The patch of target that this binder covers is largely oily. Strand residues A36, I37, L48, F57, I58, I59 and V60 supply most of the grease, with L17, I19, V22 and F24 from a nearby loop. Polar and charged residues break it up: E21, E35, D38, E40, T41, E43, T45 and Q55. A good partner must bury the grease and still satisfy the polar spots.

The target is a KOW domain-containing protein from Chloroflexota: MPDLQPGQNVTVNLIGLHIAEVEFGGSTTADGVIEAIDPETREITVRLNLSFSGQRFIIVSPARVSLV

The binder is a nanobody, whose three variable loops (CDR1, CDR2, CDR3) do most of the touching. The starting template is: QVQLVESGGGSVQAGGSLRLSCAASGRISSGNIMAWFRQAPGKERENVAVILLFSDLPYYAESVKGRFTISRDNAKNTVYLQMNSLKPEDTAVYYCAAKRRGSGFFFVPENYAYWGQGTQVTVSS

Backbone model:
Amino acid sequence: MPDLQPGQNVTVNLIGLHIAEVEFGGSTTADGVIEAIDPETREITVRLNLSFSGQRFIIVSPARVSLV
Amino acid sequence: QVQLVESGGGSVQAGGSLRLSCAASGRISSGNIMAWFRQAPGKERENVAVILLFSDLPYYAESVKGRFTISRDNAKNTVYLQMNSLKPEDTAVYYCAAKRRGSGFFFVPENYAYWGQGTQVTVSS
């Protein structure tokens, strides 16, 4: 797998990820920029290019992230 | 288990400042994210600020940007919210929260596993 670093443009796979109040309708991905990577858990904070119901920041596992 | 205890709430006049503290007991430092939420009467609980514990990176709701600062001490067991230039609209119960591991938006209260009991902040004009 490629090394991920803050600042990279990525696509986030949203399949199977429930947002608290609303499941994404027709959208299965979202584009964003890596903000931070937790060195212990490898969880990735992504700043989404477009907000979803006012939510712009999401934490996901590396498996959900693809470099653009 | 983790317990969160808020302190520092109180009453101030508009333009004033308060500093809230959130003391964590247990193993919260191996968690990932701590946050402050607030709930005004008749409104939904909303995120105010988030801090990533591994990096101290802060994130803020737009309504508080430039006025509030989230931080923590080097021991990693206490998180602070410095609230400056307070407005009557900031009146609310403020809650400290900690997010469990797992994917999701960090401004969503349902993604947080641990909550304090809250501390009242009242800003009068």

Residues are numbered sequentially along each chain, not by an antibody scheme. In the starting model, the binder's F105 reaches deepest into the grease, against I19, F24, L48, F52, Q55 and I58 of the target. F106 lies on F57 and I59, F54 on the stretch from A36 to P39, and Y59 on E35 and F57. The backbones of G102 and G104 hydrogen-bond to E43 and I59.

All structures and effects here were computed from modelled interfaces; none was measured in an experiment.

## Step 1: F105S

Would F105S, in the middle of CDR3, be expected to raise or lower binding to the target?

Lower it, most likely, and plainly so; the template stays. F105 fills the greasy pocket formed by I19, F24, L48, F52 and I58, with Q55 at its side. The model finds no reliable position for S105, so its new contacts can't be read. Serine is small and polar, which probably leaves that oily surface poorly covered.

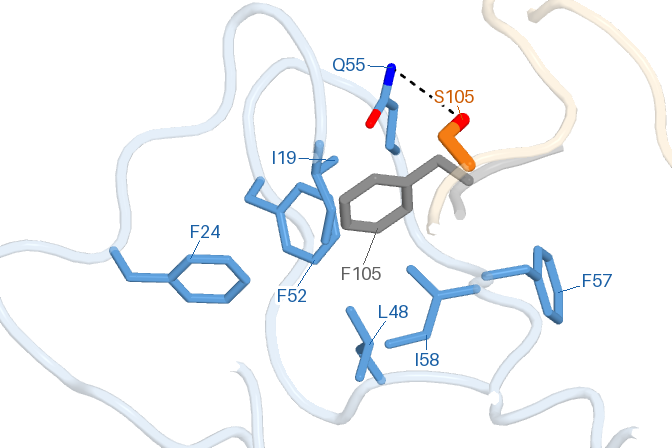
F105S in close-up, with the old side chain gray, the new one orange and target residues I19, F24, L48, F52, Q55, F57 and I58 blue. Each close-up shows one of several predicted models, with close polar atoms joined by dashes; the text goes by what most predictions agree on, which may be fewer bonds.

## Step 2: N32S and F54K

How should a variant carrying N32S in CDR1 and F54K in CDR2 be ranked against the template in binding the target?

Below it, by a plain margin in the prediction, so neither mutation is kept. N32 has no steady contact to lose, whereas F54 lies across A36, I37, D38 and P39. Neither new side chain is placed with confidence. Lysine may suit D38 by charge, but it is a poor match for A36 and I37. The pair was tried together, so the blame can't be divided.

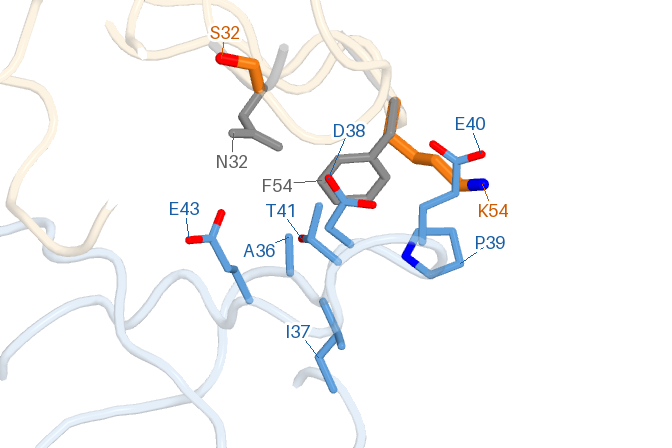
F54K and N32S, laid onto the earlier design's pose, near target residues A36, I37, D38, P39, E40, T41 and E43.

## Step 3: G31L

Choose one label for G31L, in CDR1: beneficial, detrimental or neutral.

Beneficial, by a large predicted margin, and L31 joins the template. Oddly, position 31 has no steady contact with the target before or after. The changes are next door: N32 now hydrogen-bonds to E43 and lies on I59, F106 adds I58, and I33 lets go of I59. Leucine may favor a loop shape that presents N32 better, but the contacts alone don't prove it.

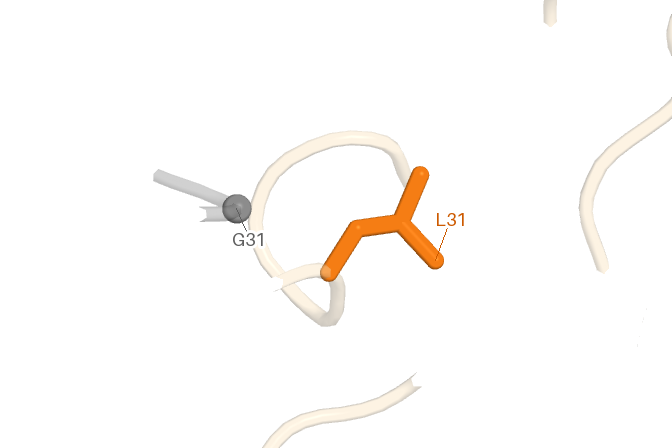
G31L in close-up, with no target residue near enough to be drawn.

## Step 4: F54I and V108S

How do F54I in CDR2 and V108S in CDR3 together alter the way the binder recognises the target?

Recognition worsens, and the predicted loss is large; the template is unchanged. F54 covers A36 through P39, and V108 touches H18. Neither replacement settles into a dependable position. Isoleucine is still oily but lacks the flat ring, and serine gives up valine's grease, so both probably cover less surface. Which one costs more is unknown.

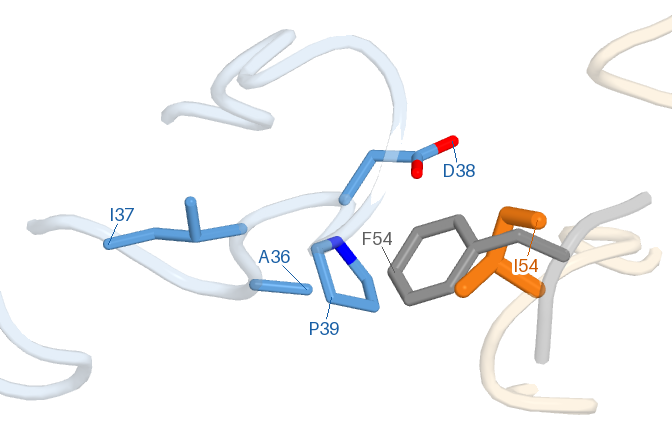
F54I in close-up, beside target residues A36, I37, D38 and P39.

## Step 5: F105D and E110A

Would F105D and E110A, both in CDR3, be expected to raise or lower binding?

Lower it, most likely, by a plain margin, and the template stands. F105 here packs against L14, L48, F52 and I58; D105 keeps only a contact with I19. E110 loses most of its hold on H18 when cut back to alanine. A charged side chain is a poor fit for a greasy pocket, which probably matters here, though the two mutations aren't separated.

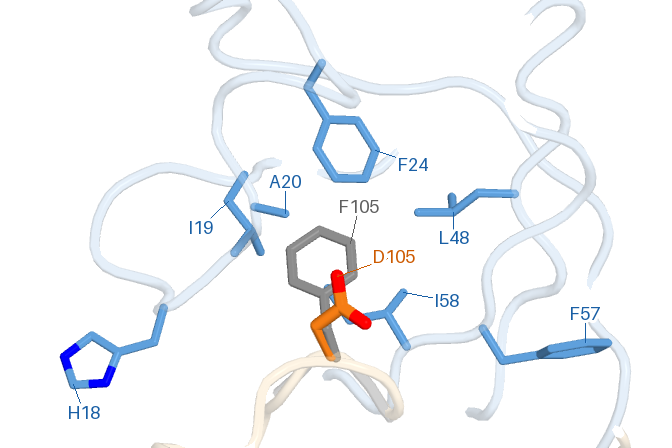
F105D in close-up, with target residues H18, I19, A20, F24, L48, F57 and I58.

## Step 6: G102E and G104R

Where does a variant with G102E and G104R, two CDR3 glycines replaced, rank against the template?

Far below it, according to the prediction, and both glycines stay. Through their backbones, G102 hydrogen-bonds to E43 and G104 pairs with the backbone of I59. With the new side chains, neither residue has a trustworthy placement. Glycine has no side chain to get in the way, so two long, charged ones probably crowd this close contact.

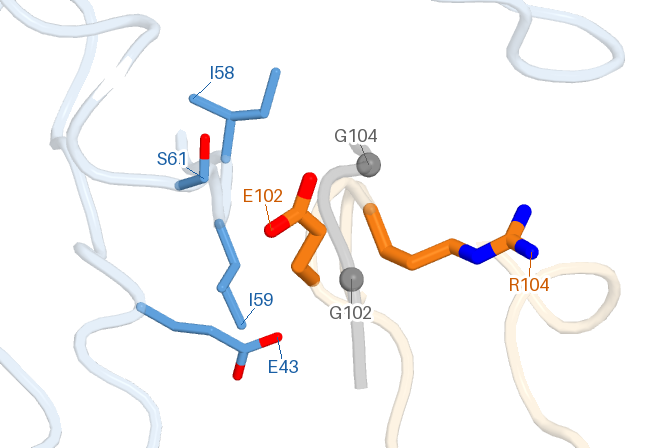
G104R and G102E in close-up, with target residues E43, I58, I59 and S61.

## Step 7: Y59M

Is Y59M, at the end of CDR2, best labelled beneficial, detrimental or neutral?

Detrimental, with a plain predicted loss, so Y59 is retained. The tyrosine touches both E35 and F57; the methionine keeps F57 but loses E35. Methionine is oily enough for F57, yet it has neither the aromatic ring nor the hydroxyl of tyrosine, which may be why it serves this mixed spot less well. This mutation was made alone, so the result belongs to it.

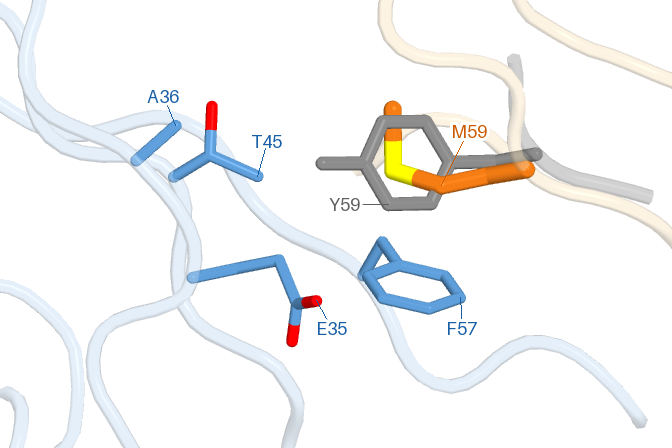
Y59M in close-up, with target residues E35, A36, T45 and F57.

## Step 8: N32Q and F107W

How do N32Q in CDR1 and F107W in CDR3 change recognition of the target?

Recognition worsens, and the model expects a large drop; the template holds. The contacts would suggest otherwise. Q32 keeps both the hydrogen bond to E43 and the packing on I59. W107 keeps F52 and Q55 and adds R56 and F57. Nothing in these contacts explains the result, a reminder that more touching isn't always better binding.

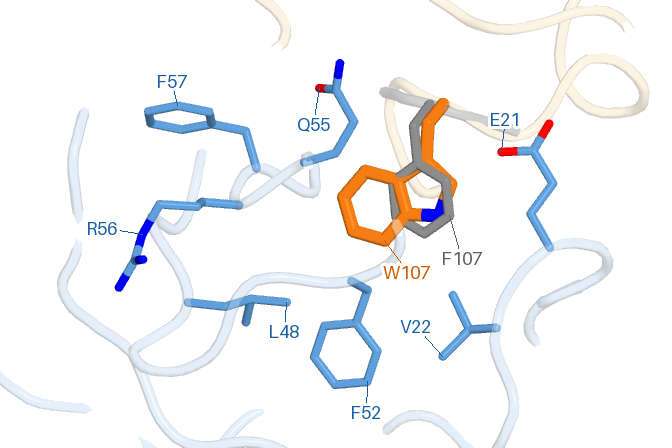
F107W in close-up, with target residues E21, V22, L48, F52, Q55, R56 and F57.

## Step 9: G104D and F107P

Would G104D and F107P, again in CDR3, be expected to raise or lower binding?

Lower it, most likely, and by a lot; the template is kept. D104 gains a salt bridge with R64, a hydrogen bond to the backbone of S61 and packing on L17 and V60, but the backbone pairing of G104 with I59 is gone. P107 trades F52 for F57 and bonds to Q55 through its backbone. The whole binder shifts, and S103 loses its contacts with V60 and S61. The new salt bridge probably doesn't repay that disruption.

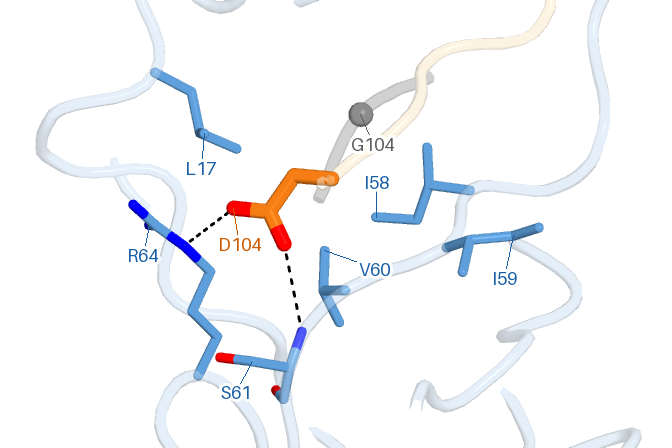
G104D in close-up, with target residues L17, I58, I59, V60, S61 and R64.

## Step 10: F54Y and V108Y

How should the pair F54Y, in CDR2, and V108Y, in CDR3, be ranked against the template?

Below it, by a plain predicted margin, so neither is carried forward. Y54 looks good by itself: it keeps A36, I37, D38 and P39 and adds a hydrogen bond to T45. Y108 swaps H18 for I19. Meanwhile S103 loses V60 and its bond to the backbone of S61, and F106 loses I58. The bulk of Y108 may disturb its CDR3 neighbors, but the pair alone can't show that.

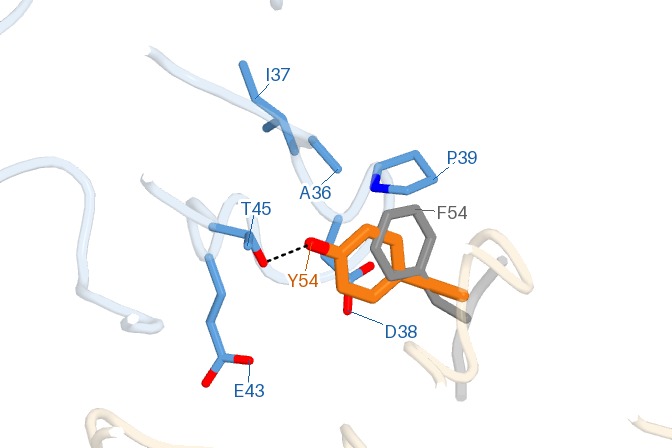
F54Y in close-up, with target residues A36, I37, D38, P39, E43 and T45.

## Step 11: F54Y and S103T

Now F54Y returns, this time with S103T in CDR3. Beneficial, detrimental or neutral?

Beneficial, with a plain predicted gain, and both mutations enter the template. Y54 again bonds to T45 while covering A36, I37 and D38. T103 only grazes L17, I19, I59, V60 and S61, giving up the firmer hold S103 had on V60 and S61. Elsewhere Y59 gains a hydrogen bond to E35, and F105 reaches V22 and Q55. Tyrosine's hydroxyl likely helps at this partly polar edge, though the credit is shared.

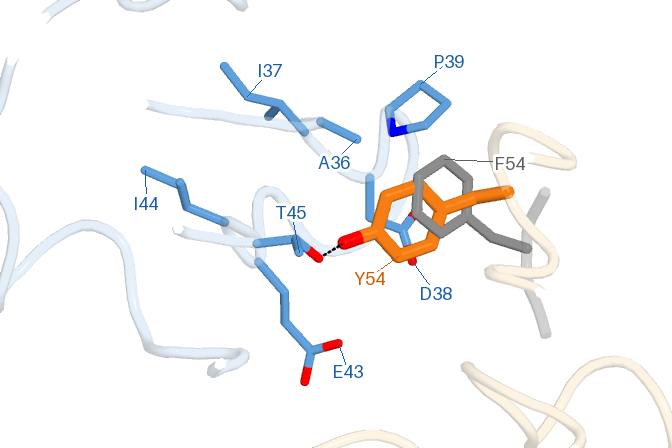
F54Y in close-up, with target residues A36, I37, D38, P39, E43, I44 and T45.

## Step 12: S55D and F106L

How do S55D in CDR2 and F106L in CDR3 alter recognition of the target?

Recognition improves, by a plain margin in the prediction, and both join the template. The direct contacts hardly move: D55, like S55, only brushes A36, while L106 keeps T45, F57, I59 and the backbone pairing with F57. Y54 switches its hydrogen bond from T45 to the backbone of I37, and F107 gains F57. Leucine is evidently oily enough for this spot, but the contacts don't show where the gain comes from.

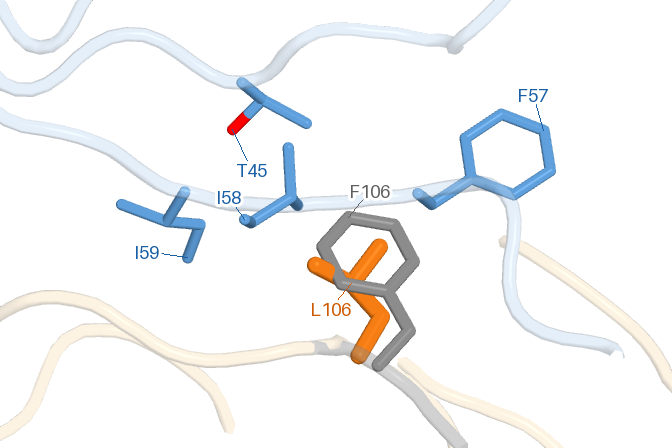
F106L in close-up, with target residues T45, F57, I58 and I59.

## Step 13: D55W and L106H

Would D55W and L106H, at the same two positions, be expected to raise or lower binding?

Lower it, most likely, and heavily; the template stays put. W55 gains packing on A36 and a hydrogen bond to the backbone of I37, but Y54 loses its own bond there. H106 keeps the backbone pairing with F57 and the packing on F57 and I59, but drops T45. Histidine is more polar than leucine, which may weaken this greasy contact; the two effects remain tangled.

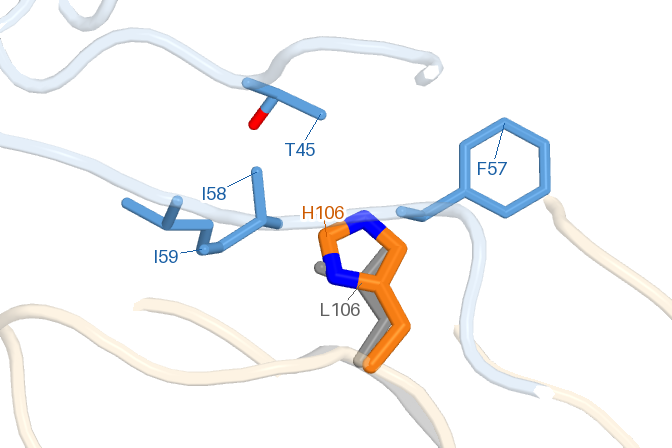
L106H in close-up, with target residues T45, F57, I58 and I59.

## Step 14: G102F

How should G102F, alone in CDR3, be ranked against the template?

Far below it, the model predicts, so G102 remains. F102 packs on I59, but the backbone hydrogen bond to E43 disappears. So do the bonds from N32 to E43 and from Y59 to E35, and R101 no longer touches T41. A large ring where there was no side chain probably pushes the surrounding loops off their polar partners.

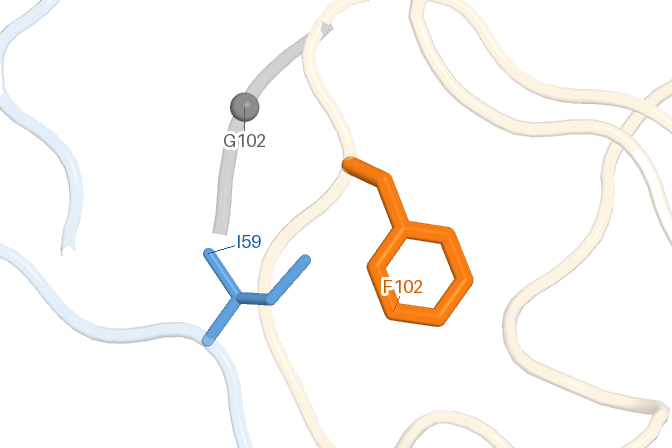
G102F near target residue I59, with the old binder laid onto the new pose.

## Step 15: I33Y and G102D

What label fits I33Y in CDR1 with G102D in CDR3: beneficial, detrimental or neutral?

Detrimental, with a large predicted loss; the template is unaltered. Y33 does well locally, packing on I59 and hydrogen-bonding to T45, and R101 forms a salt bridge with D38. But D102 barely meets E43 and loses the backbone bond, and N32 lets go of E43 too. Placing a negative charge near E43 is probably unfavorable, though I33Y can't be cleared.

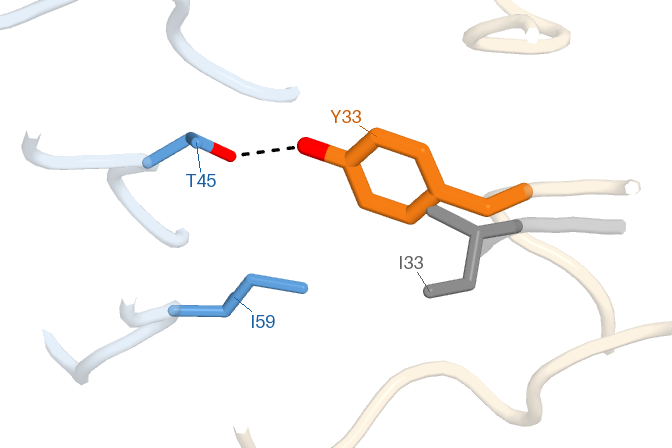
I33Y in close-up, with target residues T45 and I59.

## Step 16: T103Q and L106Y

How do T103Q and L106Y, both in CDR3, change recognition?

Recognition worsens, and the predicted fall is large, so T103 and L106 stay. T103 rests on L17 and V60, and L106 on T45, F57 and I59. The model places neither new side chain securely. Both are larger and more polar than what they replace, and probably fit this snug, oily region less well.

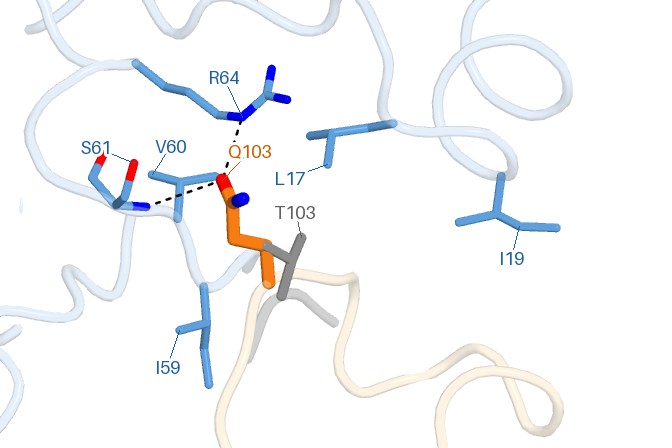
T103Q in close-up, with target residues L17, I19, I59, V60, S61 and R64.

## Step 17: L57F

Would L57F, in CDR2, be expected to raise or lower binding?

Neither; it would likely leave binding about unchanged, and the template keeps L57. The leucine only skims E35 and A36, and the phenylalanine makes no steady contact. With so little resting on this side chain, swapping one oily group for another probably matters little.

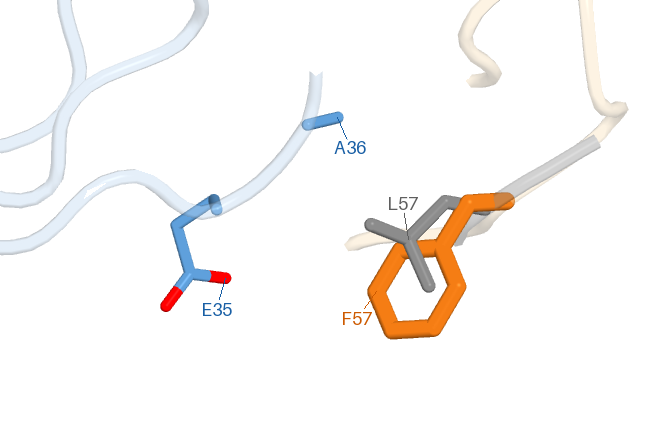
L57F in close-up, with target residues E35 and A36.

## The best design and what the target wants

The best design is the template from step 12, carrying G31L, F54Y, S55D, S103T and F106L. It is predicted to bind far better than the start: QVQLVESGGGSVQAGGSLRLSCAASGRISSLNIMAWFRQAPGKERENVAVILLYDDLPYYAESVKGRFTISRDNAKNTVYLQMNSLKPEDTAVYYCAAKRRGTGFLFVPENYAYWGQGTQVTVSS

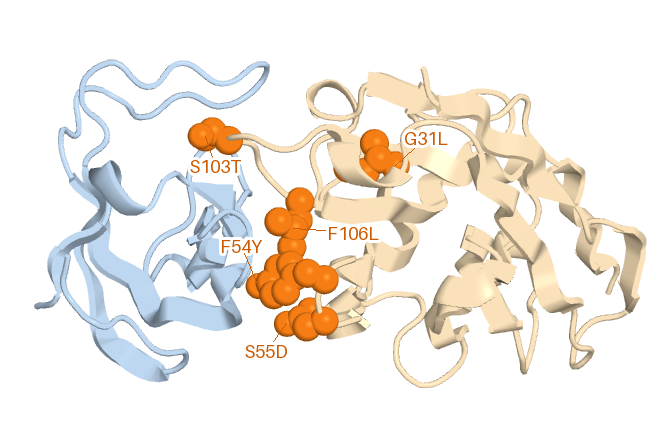
The whole final complex, with the target pale blue, the binder pale orange and the side chains that differ from the start shown as orange spheres.

The predictions favor a greasy core in CDR3. Position 105 wants a large aromatic side chain; serine fails there alone, and aspartate fails in a pair. Position 106 accepts phenylalanine or leucine, while histidine and tyrosine appear only in losing pairs.

Positions 102 and 104 want glycine, whose backbone bonds to E43 and I59. Phenylalanine at 102 fails by itself, and every charged replacement at either position sits in a losing pair. Position 103 seems to prefer something small, such as threonine.

In CDR2, Y59 should stay, since methionine loses E35. Position 54 favors an aromatic ring, and tyrosine adds hydrogen bonds, though it has both won and lost depending on its partner. In CDR1, L31 helps without touching the target, and N32 is worth keeping for its bond to E43.

What to avoid is bulk at the glycines, charge or small polar groups in the pocket of F105, and the assumption that an added contact is a gain. One question stays open: E110 still sits near E21, a like charge, and its removal was tried only alongside a damaging change at 105.